Biochemist: The target is a bacterial DUF2087 domain-containing protein: MSKINVDEFEKRLEALCLKKGGRGLPRKRQDQHILFKSIALILEPHRDYSESELNEVLKQWLAKIGQKIEIDHVTLRRHLVDEGYISRDRAGMLYKVNDAKMADLFEPETNAINPAKVIEKALKRKEQKKRQYLNRTKRN

The starting nanobody, numbered sequentially along the chain, is: QVQLVESGGGLVRTGGSLRLSCAASGSILSFPFIKWYRQAPGLQREWIATIKGWVPIYYASSVEGRFTGSRENEETVYLYLNNLEPEDTAVYYCEVLNSVDLRTYWGQGTQVTVSS

All structures and binding effects here are computed predictions, not measurements.

Classify the nanobody's P32L variant as affinity-enhancing, affinity-reducing or neutral toward the target.

Structural biologist: Strongly affinity-reducing, by prediction. P32 in CDR1 rests against the target's I42, and with leucine there is no reliable placement of the nanobody. Proline's compact ring may both fit the surface and hold the loop in shape. The starting sequence remains the working design.

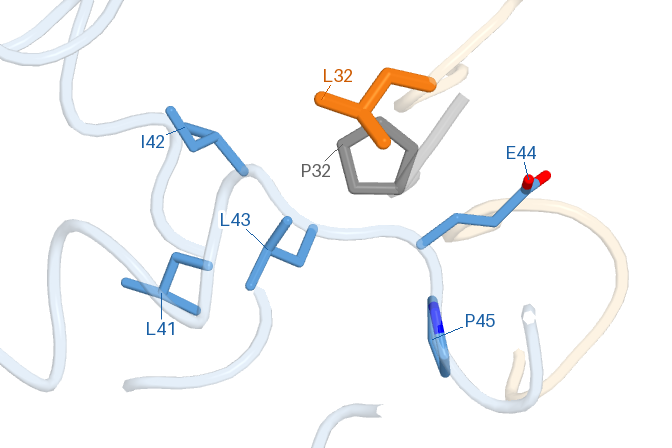
P32L is shown with the old side chain in gray, the new one in orange, and target residues L41 through P45 in blue. Here and below, any dashes link polar atoms that lie close in one sampled model; a bond that most other predictions lack is treated as absent in the text.

Biochemist: Label S30R as a gain, a loss or neutral for binding.

Structural biologist: A predicted loss, so serine stays. S30 in CDR1 hydrogen-bonds to E44, R47 and Y49 in a target loop, whereas the variant has no convincing bound arrangement. Arginine is probably too long here, and it would bring a positive charge near the target's R47.

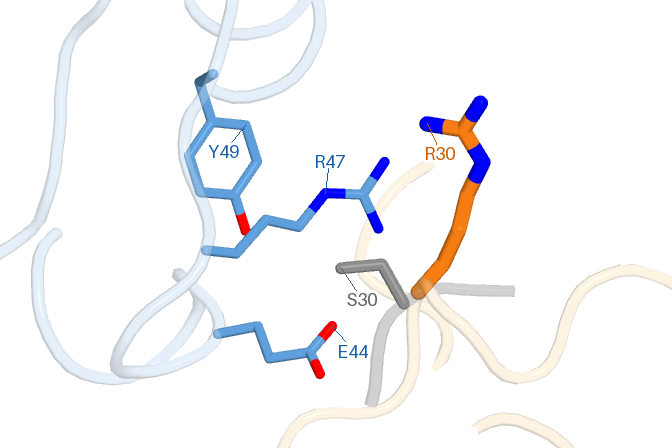
S30R is laid onto the earlier design's pose beside target residues E44, R47 and Y49.

Biochemist: What happens to binding if we go with D101N?

Structural biologist: It is expected to get much weaker, and the swap is dropped. D101 in CDR3 hydrogen-bonds to the target's K64, and with asparagine the docking becomes uncertain. That bond uses the nanobody's backbone, which asparagine also offers, so it doesn't explain the result. The negative charge may matter near that lysine.

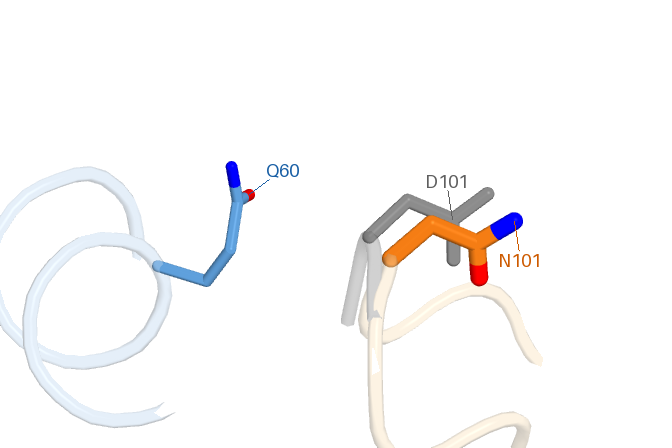
D101N is shown with target residue Q60.

Biochemist: Is S99V affinity-enhancing, affinity-reducing or neutral?

Structural biologist: It is predicted to reduce affinity sharply, so we keep serine. S99 in CDR3 hydrogen-bonds to the backbone of the target's I42, and the variant finds no dependable fit. Valine has no hydroxyl to make that bond, and its branched side chain may crowd the site.

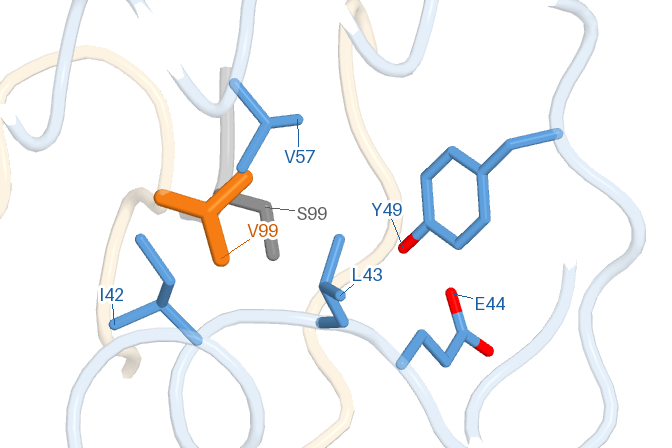
S99V is overlaid on the earlier pose among target residues I42, L43, E44, Y49 and V57.

Biochemist: Gain, loss or neutral for T104S?

Structural biologist: A large computed loss, and it isn't kept. T104 in CDR3 hydrogen-bonds to the target's N114, while the serine variant cannot be placed with confidence. Serine retains a hydroxyl, which suggests that threonine's methyl group or branched shape is what matters.

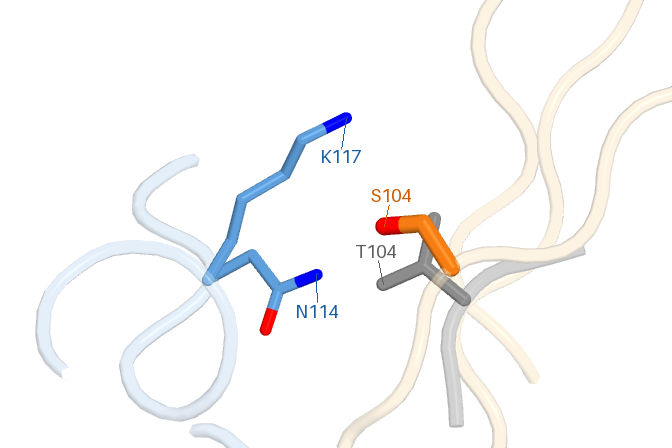
T104S is superimposed on the earlier pose near target residues N114 and K117.

Biochemist: What does L29S do to binding?

Structural biologist: Predicted binding gets weaker, so leucine stays. L29 in CDR1 only grazes the target's R47, yet serine leaves the complex poorly defined. So faint a contact hardly accounts for that. Perhaps leucine supports the shape of its own loop.

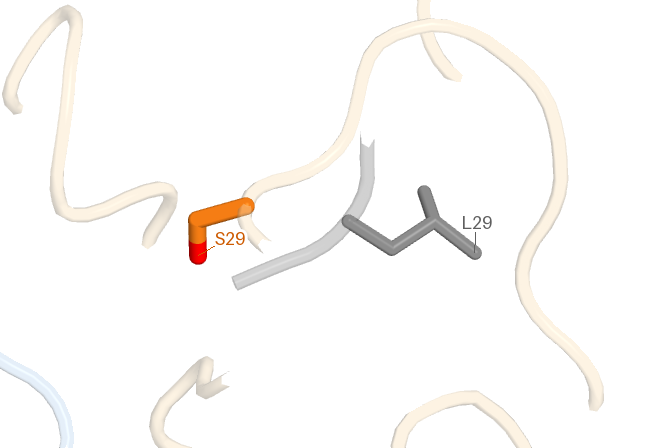
L29S is laid onto the earlier pose, with no target residue close enough to be drawn.

Biochemist: How would you classify the effect of L102A on affinity?

Structural biologist: Strongly affinity-reducing in the prediction, and the working design is unchanged. L102 in CDR3 nestles against the target's I42, Q60 and K64, all in helices. Alanine gives no trustworthy binding geometry, probably because a lone methyl group cannot fill that space.

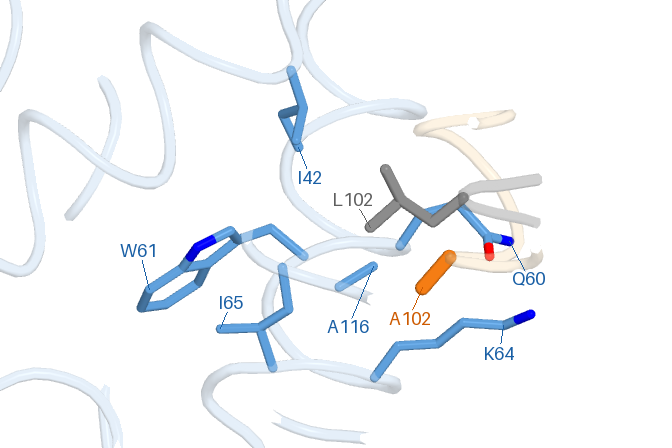
L102A is overlaid on the earlier pose with target residues including I42, Q60, W61, K64 and I65.

Biochemist: Which label fits T104I: gain, loss or neutral?

Structural biologist: A predicted gain, and this becomes the working design. Position 104 trades its hydrogen bond to the target's N114 for packing against K117. Isoleucine is branched like threonine and offers more nonpolar surface to lysine's hydrocarbon stem. Together with the serine result, that suggests shape and packing count for more than a hydroxyl here.

Shifts elsewhere may contribute too. The nanobody's P32 now also meets the target's L43, and its F33 reaches L41 and A112. Meanwhile, hydrogen bonds disappear from its S30 to E44, its K35 to the A112 backbone, and its K52 to the N111 backbone.

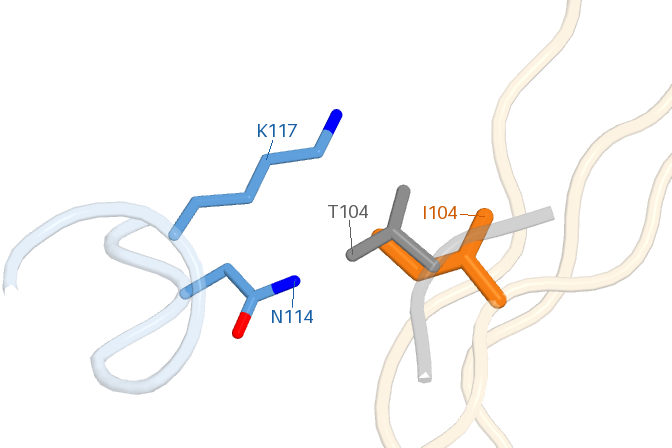
T104I is shown beside target residues N114 and K117.

Biochemist: What happens if we add K52R?

Structural biologist: Modelled binding improves, so the working design now carries T104I+K52R. In CDR2, lysine hydrogen-bonds to the backbone of the target's L41 and lies against P45. Arginine bonds to the backbones of A40, L41 and L43, and packs against both L41 and P45. Its broad guanidinium group can donate several hydrogen bonds at once, which likely suits the carbonyls exposed where this target helix ends. The nanobody's I57 also picks up a contact with the target's N111.

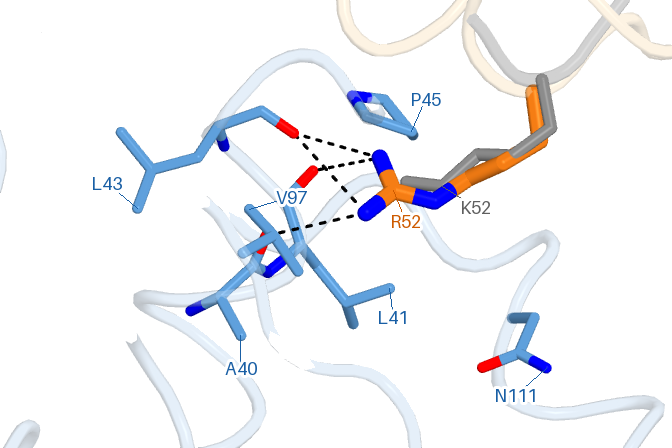
K52R is shown among target residues A40, L41, L43, P45, V97 and N111.

Biochemist: Does R103D enhance affinity, reduce it or leave it alone?

Structural biologist: It is predicted to be about neutral, and it isn't carried forward. R103 in CDR3 sits near the like charge of the target's K64. Aspartate makes a salt bridge there instead, and the nanobody's S30 regains its bond to E44. Those contacts look favorable, but the cost of drawing charged groups out of water may cancel the benefit.

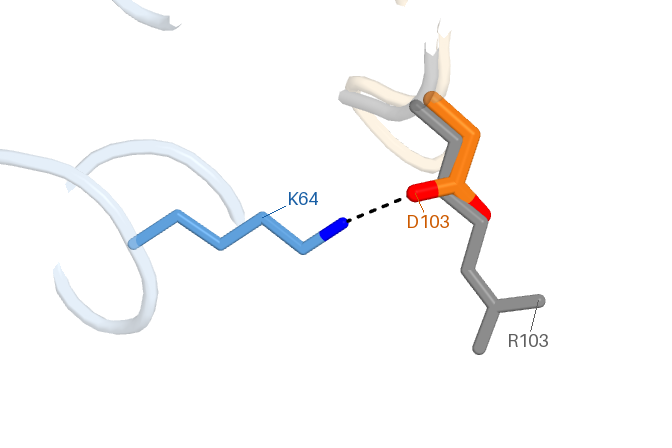
R103D is shown next to target residue K64.

Biochemist: On this working design, is P32L a gain, a loss or neutral?

Structural biologist: Again a large predicted loss, so proline stays. Proline contacts the target's I42 and L43, while leucine contacts I42 and E44. Its CDR1 neighbors suffer: S30 loses its packing against the target's R47 and its bond to Y49, and F31 loses its backbone bond to E44. That fits the idea that proline positions this stretch of the loop.

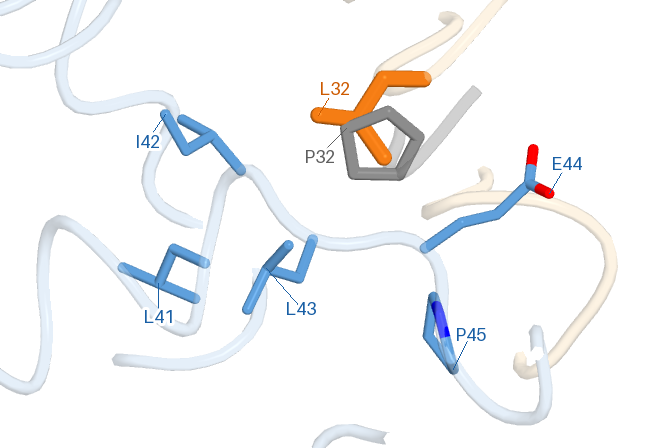
P32L is shown with target residues L41, I42, L43, E44 and P45.

Biochemist: How does binding respond to W54S?

Structural biologist: It is computed to weaken, so we keep tryptophan. W54 in CDR2 hydrogen-bonds to the target's E44, whereas serine, presumably too short, makes no lasting contact. The nanobody's S30 now bonds to E44 and R47, giving up its Y49 bond and R47 packing. Its Y58 gains contact with the target's N111, and its P32 loses L43. The rearrangement apparently doesn't compensate.

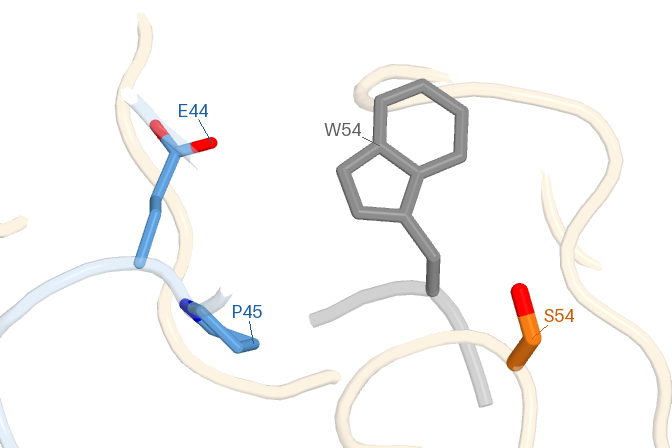
W54S is shown near target residues E44 and P45.

Biochemist: Classify L102H: affinity-enhancing, affinity-reducing or neutral?

Structural biologist: Markedly affinity-reducing, as modelled, and it is set aside. Leucine's fit against the target's I42, Q60 and K64 gives way to an uncertain docking. Histidine is flat and more polar, probably a poor match for the hydrocarbon parts of those side chains.

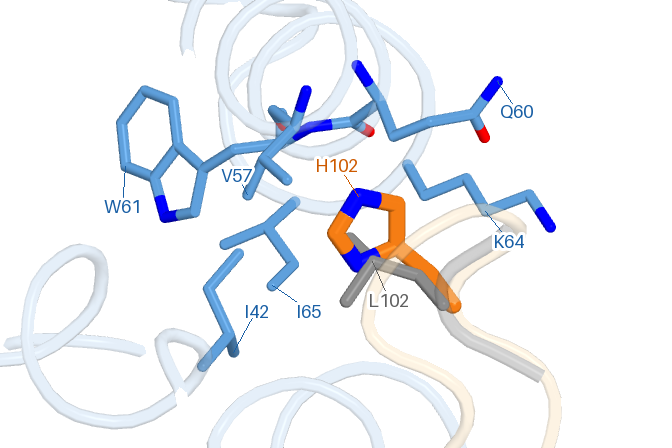
L102H is laid onto the earlier pose among target residues I42, V57, Q60, W61, K64 and I65.

Biochemist: And how would you label L102Y?

Structural biologist: A large predicted loss, so leucine remains. Tyrosine yields no credible complex to replace leucine's packing on that same patch, and it may simply be too big. With alanine and histidine also faring badly, the site seems to want a medium-sized aliphatic side chain.

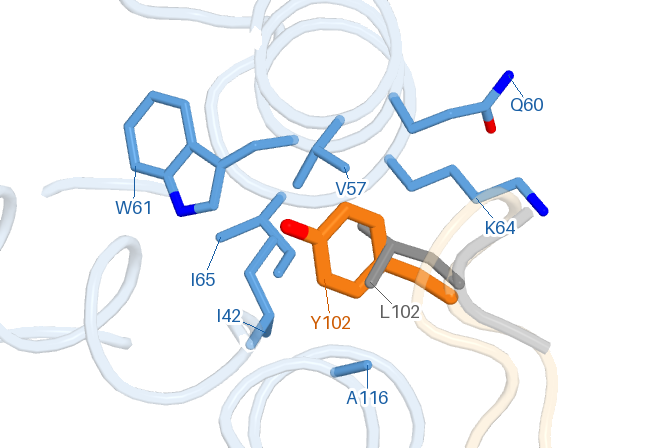
L102Y is superimposed on the earlier pose with target residues including I42, Q60, W61, K64 and A116.

Biochemist: What happens to binding with L97I?

Structural biologist: It is predicted to get much weaker, and the swap is discarded. L97 in CDR3 only brushes the target's I42 and N114. Isoleucine brushes N114 and A116, and the nanobody's P32 loses contact with L43. These small changes don't readily explain so large a drop, though branching nearer the backbone could disturb the loop.

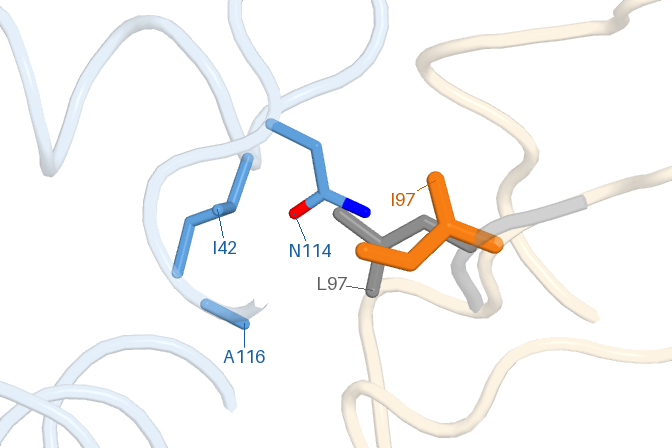
L97I is shown with target residues I42, N114 and A116.

Biochemist: Which design comes out best overall?

Structural biologist: K52R+T104I is predicted to bind far better than the start, although confidence in its modelled interface is only moderate. Its sequence is: QVQLVESGGGLVRTGGSLRLSCAASGSILSFPFIKWYRQAPGLQREWIATIRGWVPIYYASSVEGRFTGSRENEETVYLYLNNLEPEDTAVYYCEVLNSVDLRIYWGQGTQVTVSS

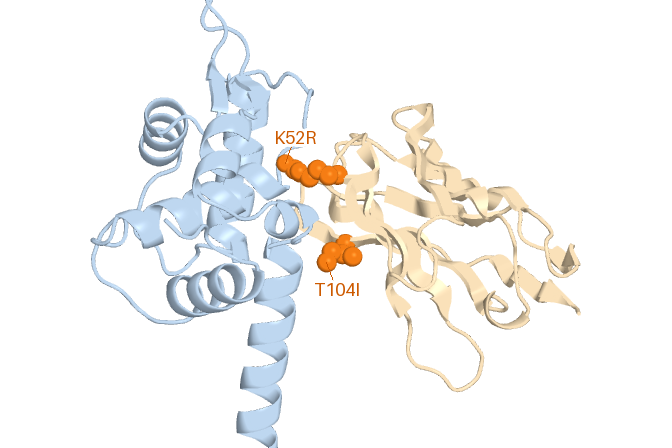
The whole final complex is shown with the target in pale blue, the nanobody in pale orange, and the side chains changed by K52R+T104I as orange spheres.

Biochemist: So what does this target want from a binder?

Structural biologist: The predictions favor a ring of contacts around the target's A40 to P45 stretch. The nanobody's R52 and small, polar S99 hydrogen-bond to the backbone there, while rigid P32 covers I42 and L43. The target's E44 pairs with the nanobody's W54, F31 backbone and framework R71, and nearby Y49 bonds to its S30. Leucine at 102 joins the target's I42 to Q60 and K64 through close packing.

Along the target's N111 to K117 stretch, the nanobody supplies aromatic packing from F33 and a hydrogen bond from K35. The target's K117 meets its branched, nonpolar I104, a salt bridge from E95 and a hydrogen bond from Y37. Of this group, only position 104 is probed by swaps.

The predictions also favor keeping L29, L97 and D101, although their contacts don't show why. They argue against bulkier replacements at 30, 32 and 99, serine at 54 or 104, and tiny or aromatic side chains at 102. An added salt bridge, as at 103, need not improve predicted binding.